# Editing a nanobody against an archaeal phosphoesterase

The target is an archaeal phosphoesterase, or possibly one domain of it.

Target sequence: MIKVNKDELLIGLIGDTHIPSRQSEIPPIIIEDFKKRNIDYLLHLGDFTSYKVYTNLQETFGKDKVIAVIGNMDKHQLREILPETLELELYGHKIFITHGMGGPNIIIKRLNKKFDLSKYDIIIFGHVHRPYNETWRDGKLYLCPGTPTDKHFTDINSYAYFRISKEKVEPEIIYL

The binder is a nanobody of 112 residues, numbered sequentially along its chain rather than by an antibody scheme.

Starting sequence: EVQLVESGGGLVQAGGSLRLSCVASGITGLSAYMAWYRQPPGNERDWVATIINDIPFYADSVKGRFTVSRDNAKNTLYLQMNSLEPEDTATYYCWDFERPIWGQGTLVTVSS

Here is the predicted structure of the unmutated complex.
């Protein structure tokens, strides 16, 4: 389908999976949850890090349902096919997507320094291995799914989804 | 060096149609992530559409009137513009997310 004809979409969010260095696979409970919810798209915020993780997600959900940006640790094969940034508009909500840089306490400042975010309503990012679901003082929603696999830099493992329609944006962080 | 060359612009009456082309030179294959942007006279560049493999996403202002598509064998990205309105007047640019270089664009002028 080349045209969105639903009143609402459900988008799965995952990032910083770091396969195989942190775990051998994305925890299957996450994949099964996304299937159970019938997500319309899966958005991976980068740091897969292997190409096989990307292709496995495509095999599982369909090539046309997996959307991704490149992370700083991703292997060369992924750097040849994935963008650094992506922008979308869904139901009138303008969305900016990037992996991100810097630490968790400065990430929002670093994003606004590197990018002109003035026209976007929703900023989705990864990198910091910490979930974010915050409406900032600039009126924008900053959303990060965290990491489902890394226990080296955090004790908190998570993924996310959001439901989006003309009337609402409803993100939810899911803790493992 | 890789360049993106836009063509197909011109003067058209309101309600008319144009098809823009974007040809990648000096390399094989379009990136999986491609986009169209436009810059109205005296204004900033605005996002029009993104295509990820074969799945398009559109700005609300063009949804239902514009169609983005690709022909990978010809290294060409297309923008089919139907039901054109004077507000669509702009220089149109293609964008390859792997190659962040803007070309010269192609001017579309829609008269009332």
């Amino acid at each position: 389908m080349i045209k969105v004809n639903k009143d609402e979409l459900l988008i799965g969010l995952i990032g910083d999976t770091h396969i195989p260095s942190r775990q051998s696979e994305i925890p299957p409970i996450i994949i099964e949850d996304f299937k159970k919810r019938n997500i319309d798209y899966l958005l991976h915020l980068g740091d897969f890090t292997s190409y096989k993780v990307y292709t496995n997600l495509q095999e599982t959900f369909g090539k046309d349902k997996v959307i991704a940006v490149i992370g700083n640790m991703d292997k060369h094969q992924l750097r040849e096919i994935l963008p650094e940034t992506l922008e979308l508009e869904l139901y009138g909500h303008k969305i900016f997507i990037t992996h991100g840089m810097g630490g968790p306490n400065i990430i929002i400042k670093r994003l606004n320094k590197k990018f002109d975010l003035s026209k976007y309503d929703i900023i989705i990012f990864g990198h910091v291995h910490r979930p974010y679901n915050e409406t900032w003082r600039d009126g924008k929603l900053y959303l990060c799914p965290g990491t489902p696999t890394d226990k080296h830099f955090t004790d908190i493992n998570s993924y996310a989804y959001f439901r989006i329609s003309k009337e609402k944006v409803e993100p939810e962080i899911i803790y493992l | 060096e890789v360049q993106l060359v836009e063509s197909g612009g011109g003067l058209v009456q309101a309600g008319g149609s144009l098809r823009l082309s974007c040809v990648a030179s000096g390399i094989t294959g379009l990136s999986a992530y491609m986009a169209w942007y436009r810059q109205p006279p005296g204004n900033e560049r605005d996002w029009v559409a993104t295509i990820i493999n074969d799945i398009p996403f559109y700005a609300d202002s063009v949804k239902g009137r514009f169609t983005v598509s690709r022909d990978n064998a010809k290294n060409t990205l297309y923008l089919q513009m139907n039901s054109l309105e004077p507000e669509d007047t702009a220089t149109y640019y293609c964008w390859d997310f792997e190659r962040p270089i803007w070309g010269q664009g192609t001017l579309v002028t829609v008269s009332s």

The site on the target centers on the strand from L86 to L90 and the loop before it, which includes L82, P83 and T85. Nearby are the strand residues Y41, I67 and A68, and the helical residues K63, D64, E80 and I81. This surface mixes hydrophobic side chains with charged ones, many of them acidic.

However reasonable they look, all structures and binding effects described here are computed, not measured. Each design makes one edit to the running best, initially the starting sequence, and is compared with it.

## Design 1: F57L

The binder's F57, in CDR2, rests against the target's I67, L88 and L90. The edit replaces its ring with leucine.

Predicted affinity decreases sharply, and the edit is dropped. The variant cannot be placed reliably on the target. Leucine is still hydrophobic, so the patch probably needs the reach and flat face of a ring.

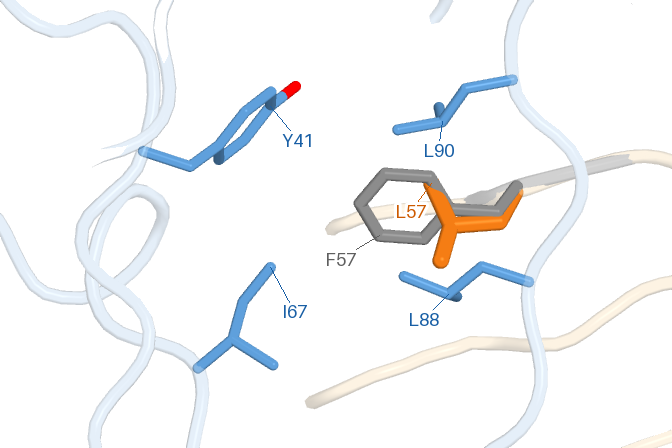
The binder's F57L is overlaid on the earlier pose near target Y41, I67, L88 and L90, with the old side chain gray, the new one orange and target residues blue. These views use one predicted model apiece and draw its polar contacts as dashes; a bond that most other predictions lack is treated as absent in the text.

## Design 2: Y33L

In CDR1, the binder's Y33 hydrogen-bonds to the backbone of target A68 and lies against L82, P83 and L86. Here it becomes leucine.

This design scores far below the running best and is set aside. No dependable binding geometry emerges. Leucine has neither a ring nor a hydroxyl, and either absence could be responsible.

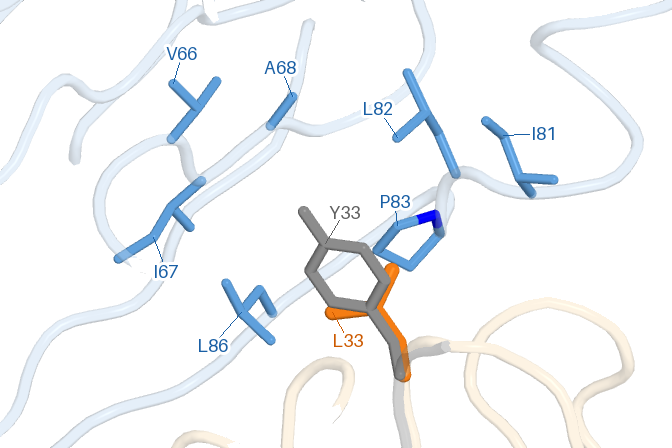
The binder's Y33L is overlaid on the earlier pose near target A68, L82, P83 and L86.

## Design 3: Y33V

The same binder tyrosine, which spans target A68 and the surface around P83, now becomes valine.

The result is a large predicted loss, with the binder's position uncertain, so Y33 stays. Valine is shorter than leucine and equally unable to form a side-chain hydrogen bond, so it probably leaves the same needs unmet.

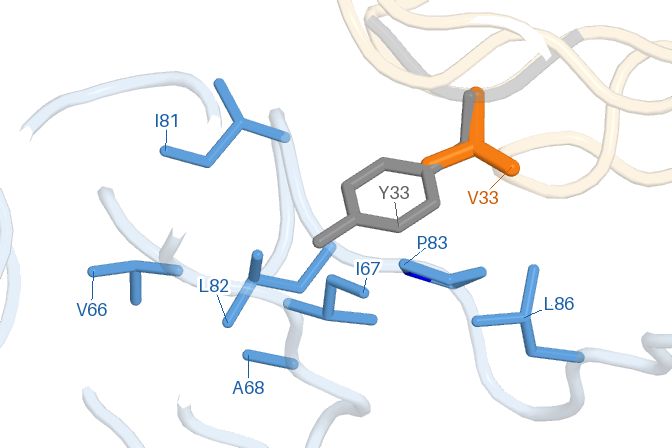
The binder's Y33V is shown on the earlier pose beside target A68, L82, P83 and L86.

## Design 4: I55T

The binder's I55, in CDR2, touches the target's D64. Threonine keeps the branched shape but adds a hydroxyl.

The edit is predicted to be beneficial, and this design becomes the running best. T55 contacts target Y41 and hydrogen-bonds to the backbone of D64. A compact polar residue likely suits this partly polar spot better than a pure hydrocarbon does.

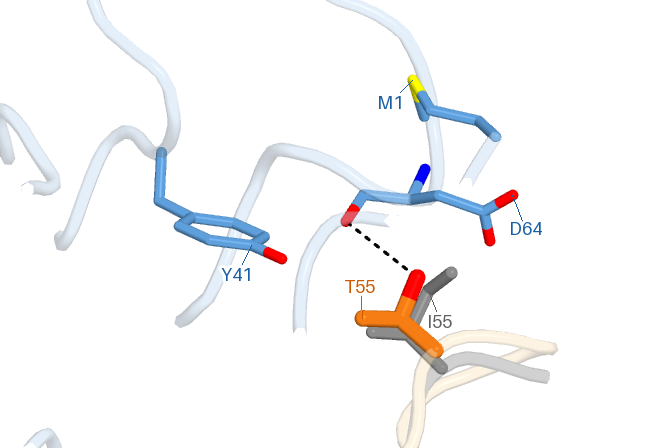
The binder's I55T is shown with target M1, Y41 and D64.

## Design 5: F57E

In the running best, the binder's F57 meets target Y41 as well as I67, L88 and L90. The edit puts glutamate there.

Predicted affinity is much lower, so F57 is retained. The model finds no convincing complex. Like leucine, glutamate lacks the ring, and burying its charge against hydrophobic residues would probably add a further cost.

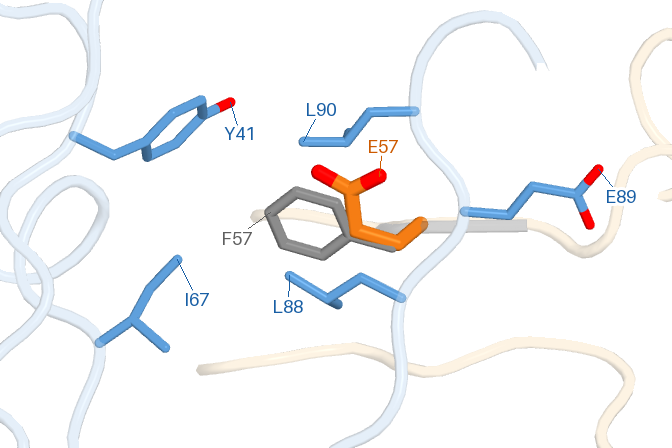
The binder's F57E is overlaid on the earlier pose near target Y41, I67, L88 and L90.

## Design 6: T50R

The binder's T50, in CDR2, only grazes the target's E87. Arginine introduces a long, positively charged side chain.

The design scores far below the running best and is discarded. Its placement is unresolved. Although arginine can pair with glutamate, there may be too little room for it against the target's strand.

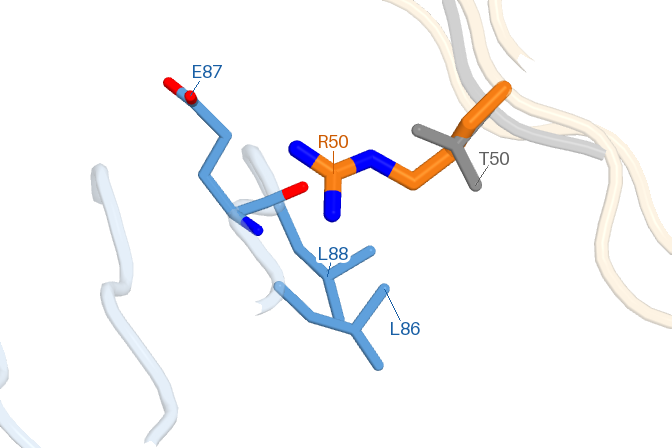
The binder's T50R is overlaid on the earlier pose near target L86, E87 and L88.

## Design 7: E98L

The binder's E98, in CDR3, lies against the target's E80, bringing like charges together. Leucine replaces it.

The edit is predicted to be strongly deleterious and is not kept. No trustworthy arrangement of the complex is found. The earlier contacts do not explain this, since removing a repulsion would ordinarily help.

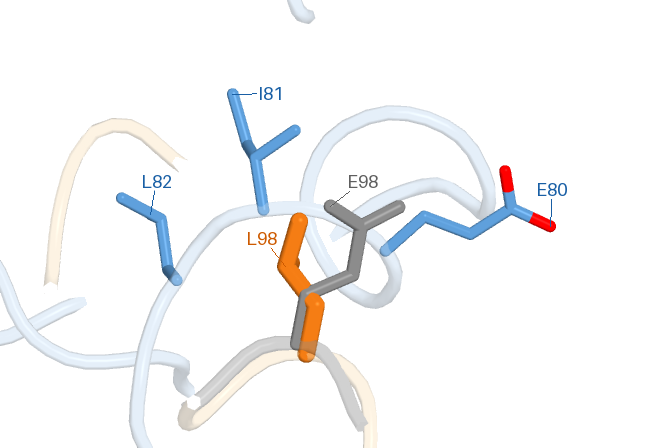
The binder's E98L is overlaid on the earlier pose near target E80, I81 and L82.

## Design 8: N53D

In CDR2, the binder's N53 hydrogen-bonds to the backbone of target K63. Aspartate is similar in size but negatively charged.

A large predicted loss follows, and N53 stays. The binder adopts a different pose, in which D53 makes no consistent contact with the target. The added charge may be unwelcome so near the target's D64 and the binder's own D54.

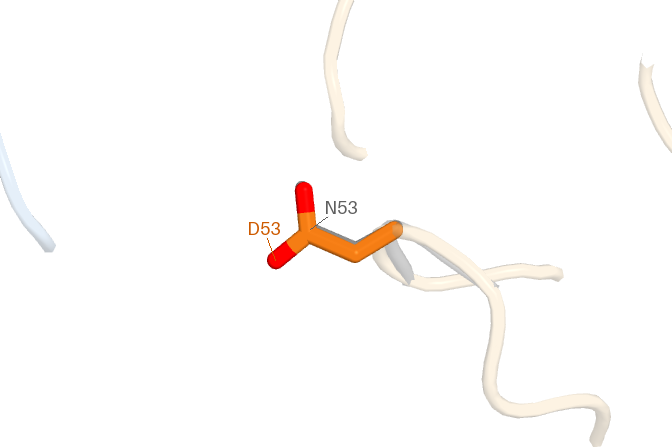
The binder's N53D is shown with the old binder laid onto the new pose, with no target residue close enough to draw.

## Design 9: T55K

The binder's T55 touches target Y41 and hydrogen-bonds to the backbone of D64. This edit substitutes lysine.

Predicted affinity decreases steeply, leaving the running best unchanged. The variant has no well-defined position on the target. Isoleucine and threonine are both compact and branched near the backbone, so lysine may fit poorly despite the acidic neighbor.

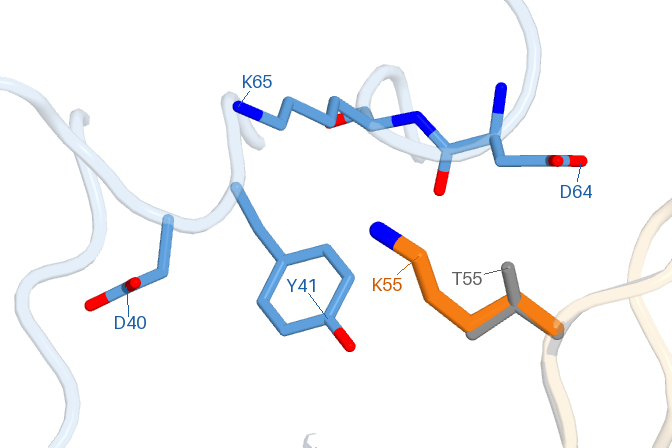
The binder's T55K is overlaid on the earlier pose near target D40, Y41, D64 and K65.

## Design 10: F97Y

The binder's F97, in CDR3, sits against target P83 and L86. Tyrosine adds a hydroxyl to its ring.

Predicted affinity increases, and the edit joins I55T in the running best. Y97 keeps those contacts and also reaches target T85. Elsewhere, the binder's framework residue Y37 regains its contact and hydrogen bond with target E87, while binder E44 approaches the like-charged target D116 and binder E98 leaves target E80. The gain may reflect a small resettling of the interface as well as the ring's wider contact.

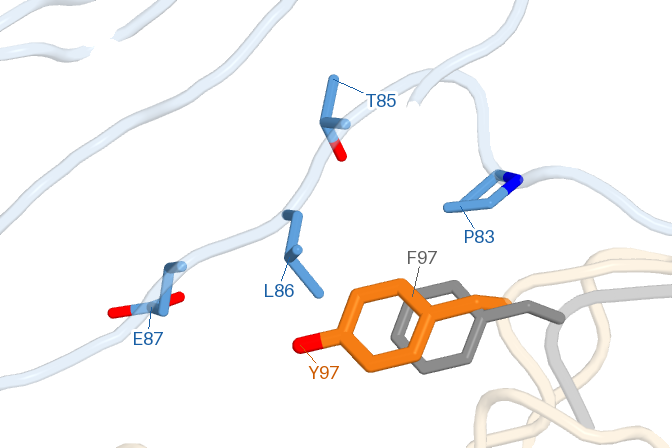
The binder's F97Y is shown with target P83, T85, L86 and E87.

## Design 11: T50R

The binder's T50 now brushes target L86, E87 and L88. Arginine is tried in this updated background.

The edit is predicted to be strongly deleterious and is dropped. As before, no reliable complex results. The repeat supports the inference that light contact need not mean spare room.

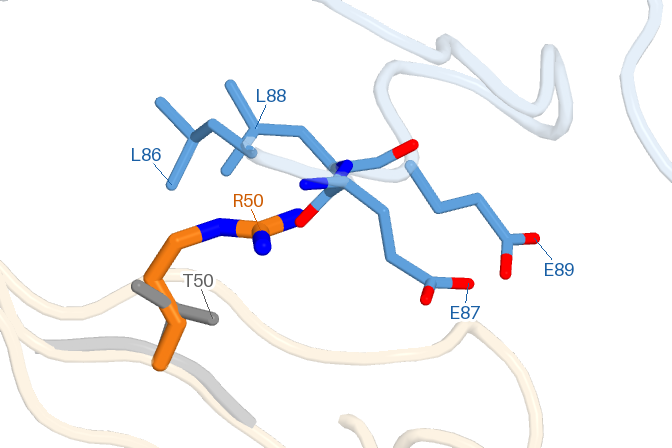
The binder's T50R is shown on the earlier pose beside target L86, E87, L88 and E89.

## Design 12: Y33I

The binder's Y33 still bonds to the backbone of target A68 and touches L82, P83 and L86. It now becomes isoleucine.

This design scores far below the running best and is not carried forward. Its binding geometry is uncertain. A different aliphatic shape apparently cannot replace tyrosine's combination of ring and hydrogen bond.

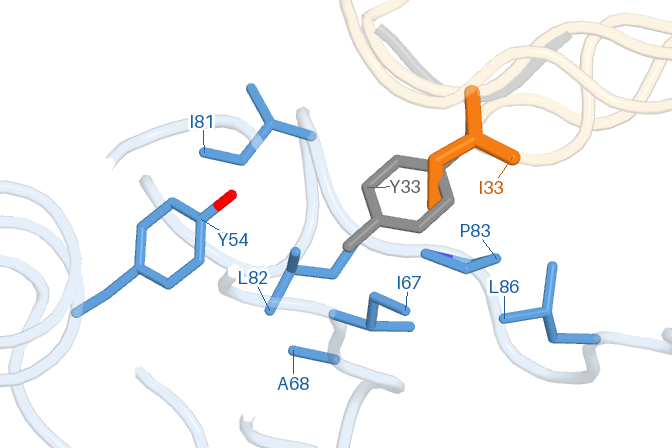
The binder's Y33I is overlaid on the earlier pose near target A68, L82, P83 and L86.

## Design 13: Y33V

Valine is tried again in place of the binder's Y33, the partner of target A68, L82, P83 and L86, now with T55 and Y97 present.

Predicted affinity is far lower, and Y33 remains. Once more the binder cannot be placed with confidence. The edits elsewhere do not seem to compensate, though no variant separates the value of the ring from that of its hydroxyl.

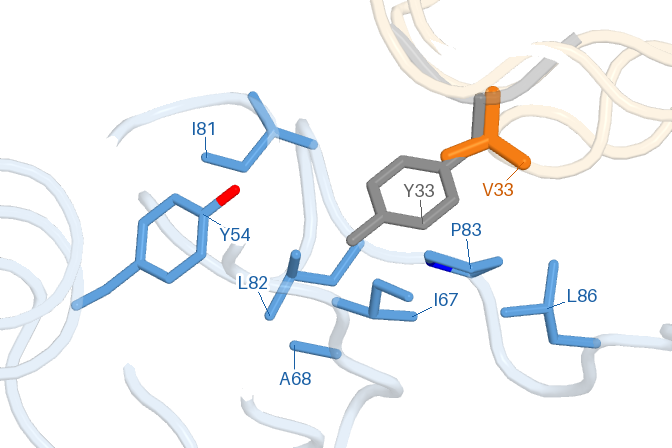
The binder's Y33V is shown with target A68, L82, P83 and L86.

## Design 14: E98V

In the running best, the binder's E98 touches the target's I81. The edit replaces it with valine.

The result is a predicted gain, and this design becomes the running best. V98 contacts target I81, L82 and P83. Binder Y97 gains a hydrogen bond to the backbone of target E87, while binder Y37 packs less closely with E87 but keeps its hydrogen bond.

A short hydrophobic side chain plausibly fits this nonpolar patch. Given leucine's large predicted loss, removing the charge cannot be the whole explanation. Shape may matter, but leucine was tested before F97Y, so the background also differs.

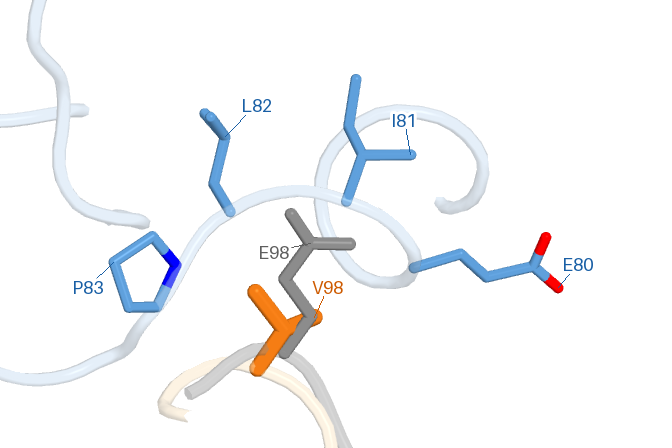
The binder's E98V is shown with target E80, I81, L82 and P83.

## Design 15: D54E

The binder's D54, in CDR2, lies near the like-charged target D64. Glutamate lengthens the side chain and keeps its charge.

The edit is predicted to be roughly neutral and is not adopted. The backbone of E54 hydrogen-bonds to target D64, and binder Y37 again packs against target E87. These contacts bring no clear benefit, perhaps because an acid still sits beside an acidic site.

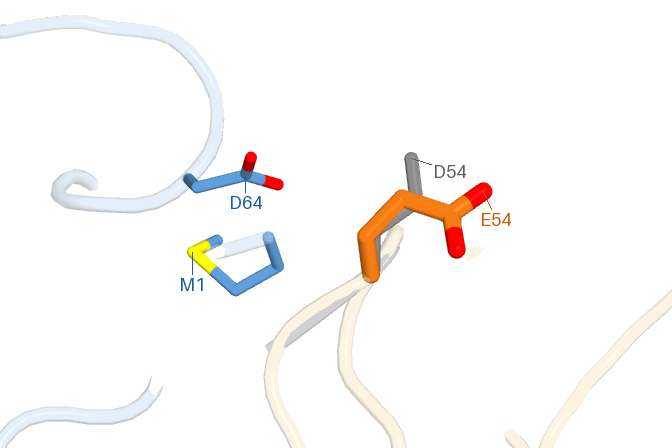
The binder's D54E is shown with target M1 and D64.

## Design 16: N53W

The binder's N53 now rests against target K63. Tryptophan introduces a large aromatic side chain.

The design scores about level with the running best, which stays unchanged. W53 touches target K63 and I81. Binder Y37 gains packing against target E87, while binder T50 loses contact with target L88, and these changes may cancel. Taken with N53D, this suggests that the position tolerates bulk more readily than negative charge.

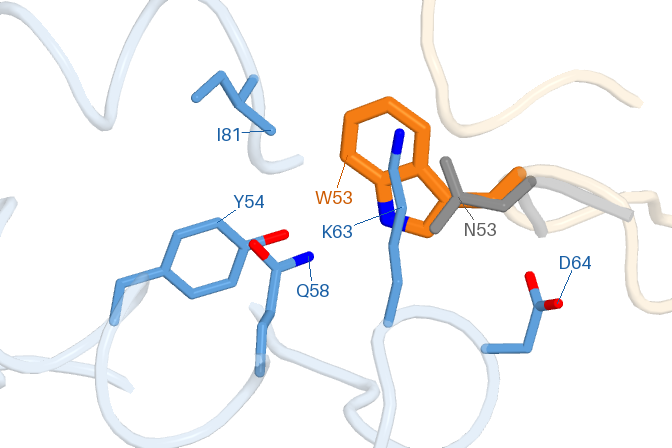
The binder's N53W is shown with target Y54, Q58, K63, D64 and I81.

## The final design

The best overall is design 14, which carries I55T, F97Y and E98V. It scores far above the starting design, and its interface is predicted with confidence.

Final sequence: EVQLVESGGGLVQAGGSLRLSCVASGITGLSAYMAWYRQPPGNERDWVATIINDTPFYADSVKGRFTVSRDNAKNTLYLQMNSLEPEDTATYYCWDYVRPIWGQGTLVTVSS

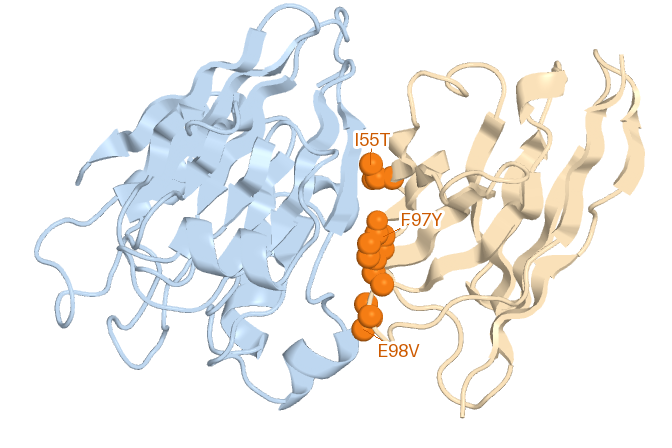
The final complex shows the target in pale blue and the binder in pale orange, with side chains that differ from the start as orange spheres.

## What this target wants from a binder

The predictions favor aromatic side chains over the target's hydrophobic surface. The binder's Y33 covers target L82, P83 and L86 while bonding to the backbone of A68, and its F57 covers target Y41, I67, L88 and L90. At binder position 97, tyrosine is preferred to phenylalanine, lying along target P83, T85 and L86 and bonding to the backbone of E87.

Around these rings, the predictions favor compact residues: threonine at binder position 55, beside target Y41 and D64, and valine at 98, against target I81, L82 and P83. The binder's framework residues Y37, W47 and D60 also meet the target's strand from E87 to E89, although their importance is untested.

The modelled results argue against aliphatic residues at binder position 33, leucine or glutamate at 57, arginine at 50, lysine at 55, aspartate at 53 and, in the background tested, leucine at 98. Tryptophan at 53 and glutamate at 54 are tolerated without predicted benefit. On this surface, fit appears to count for more than simply placing a positive charge near an acid.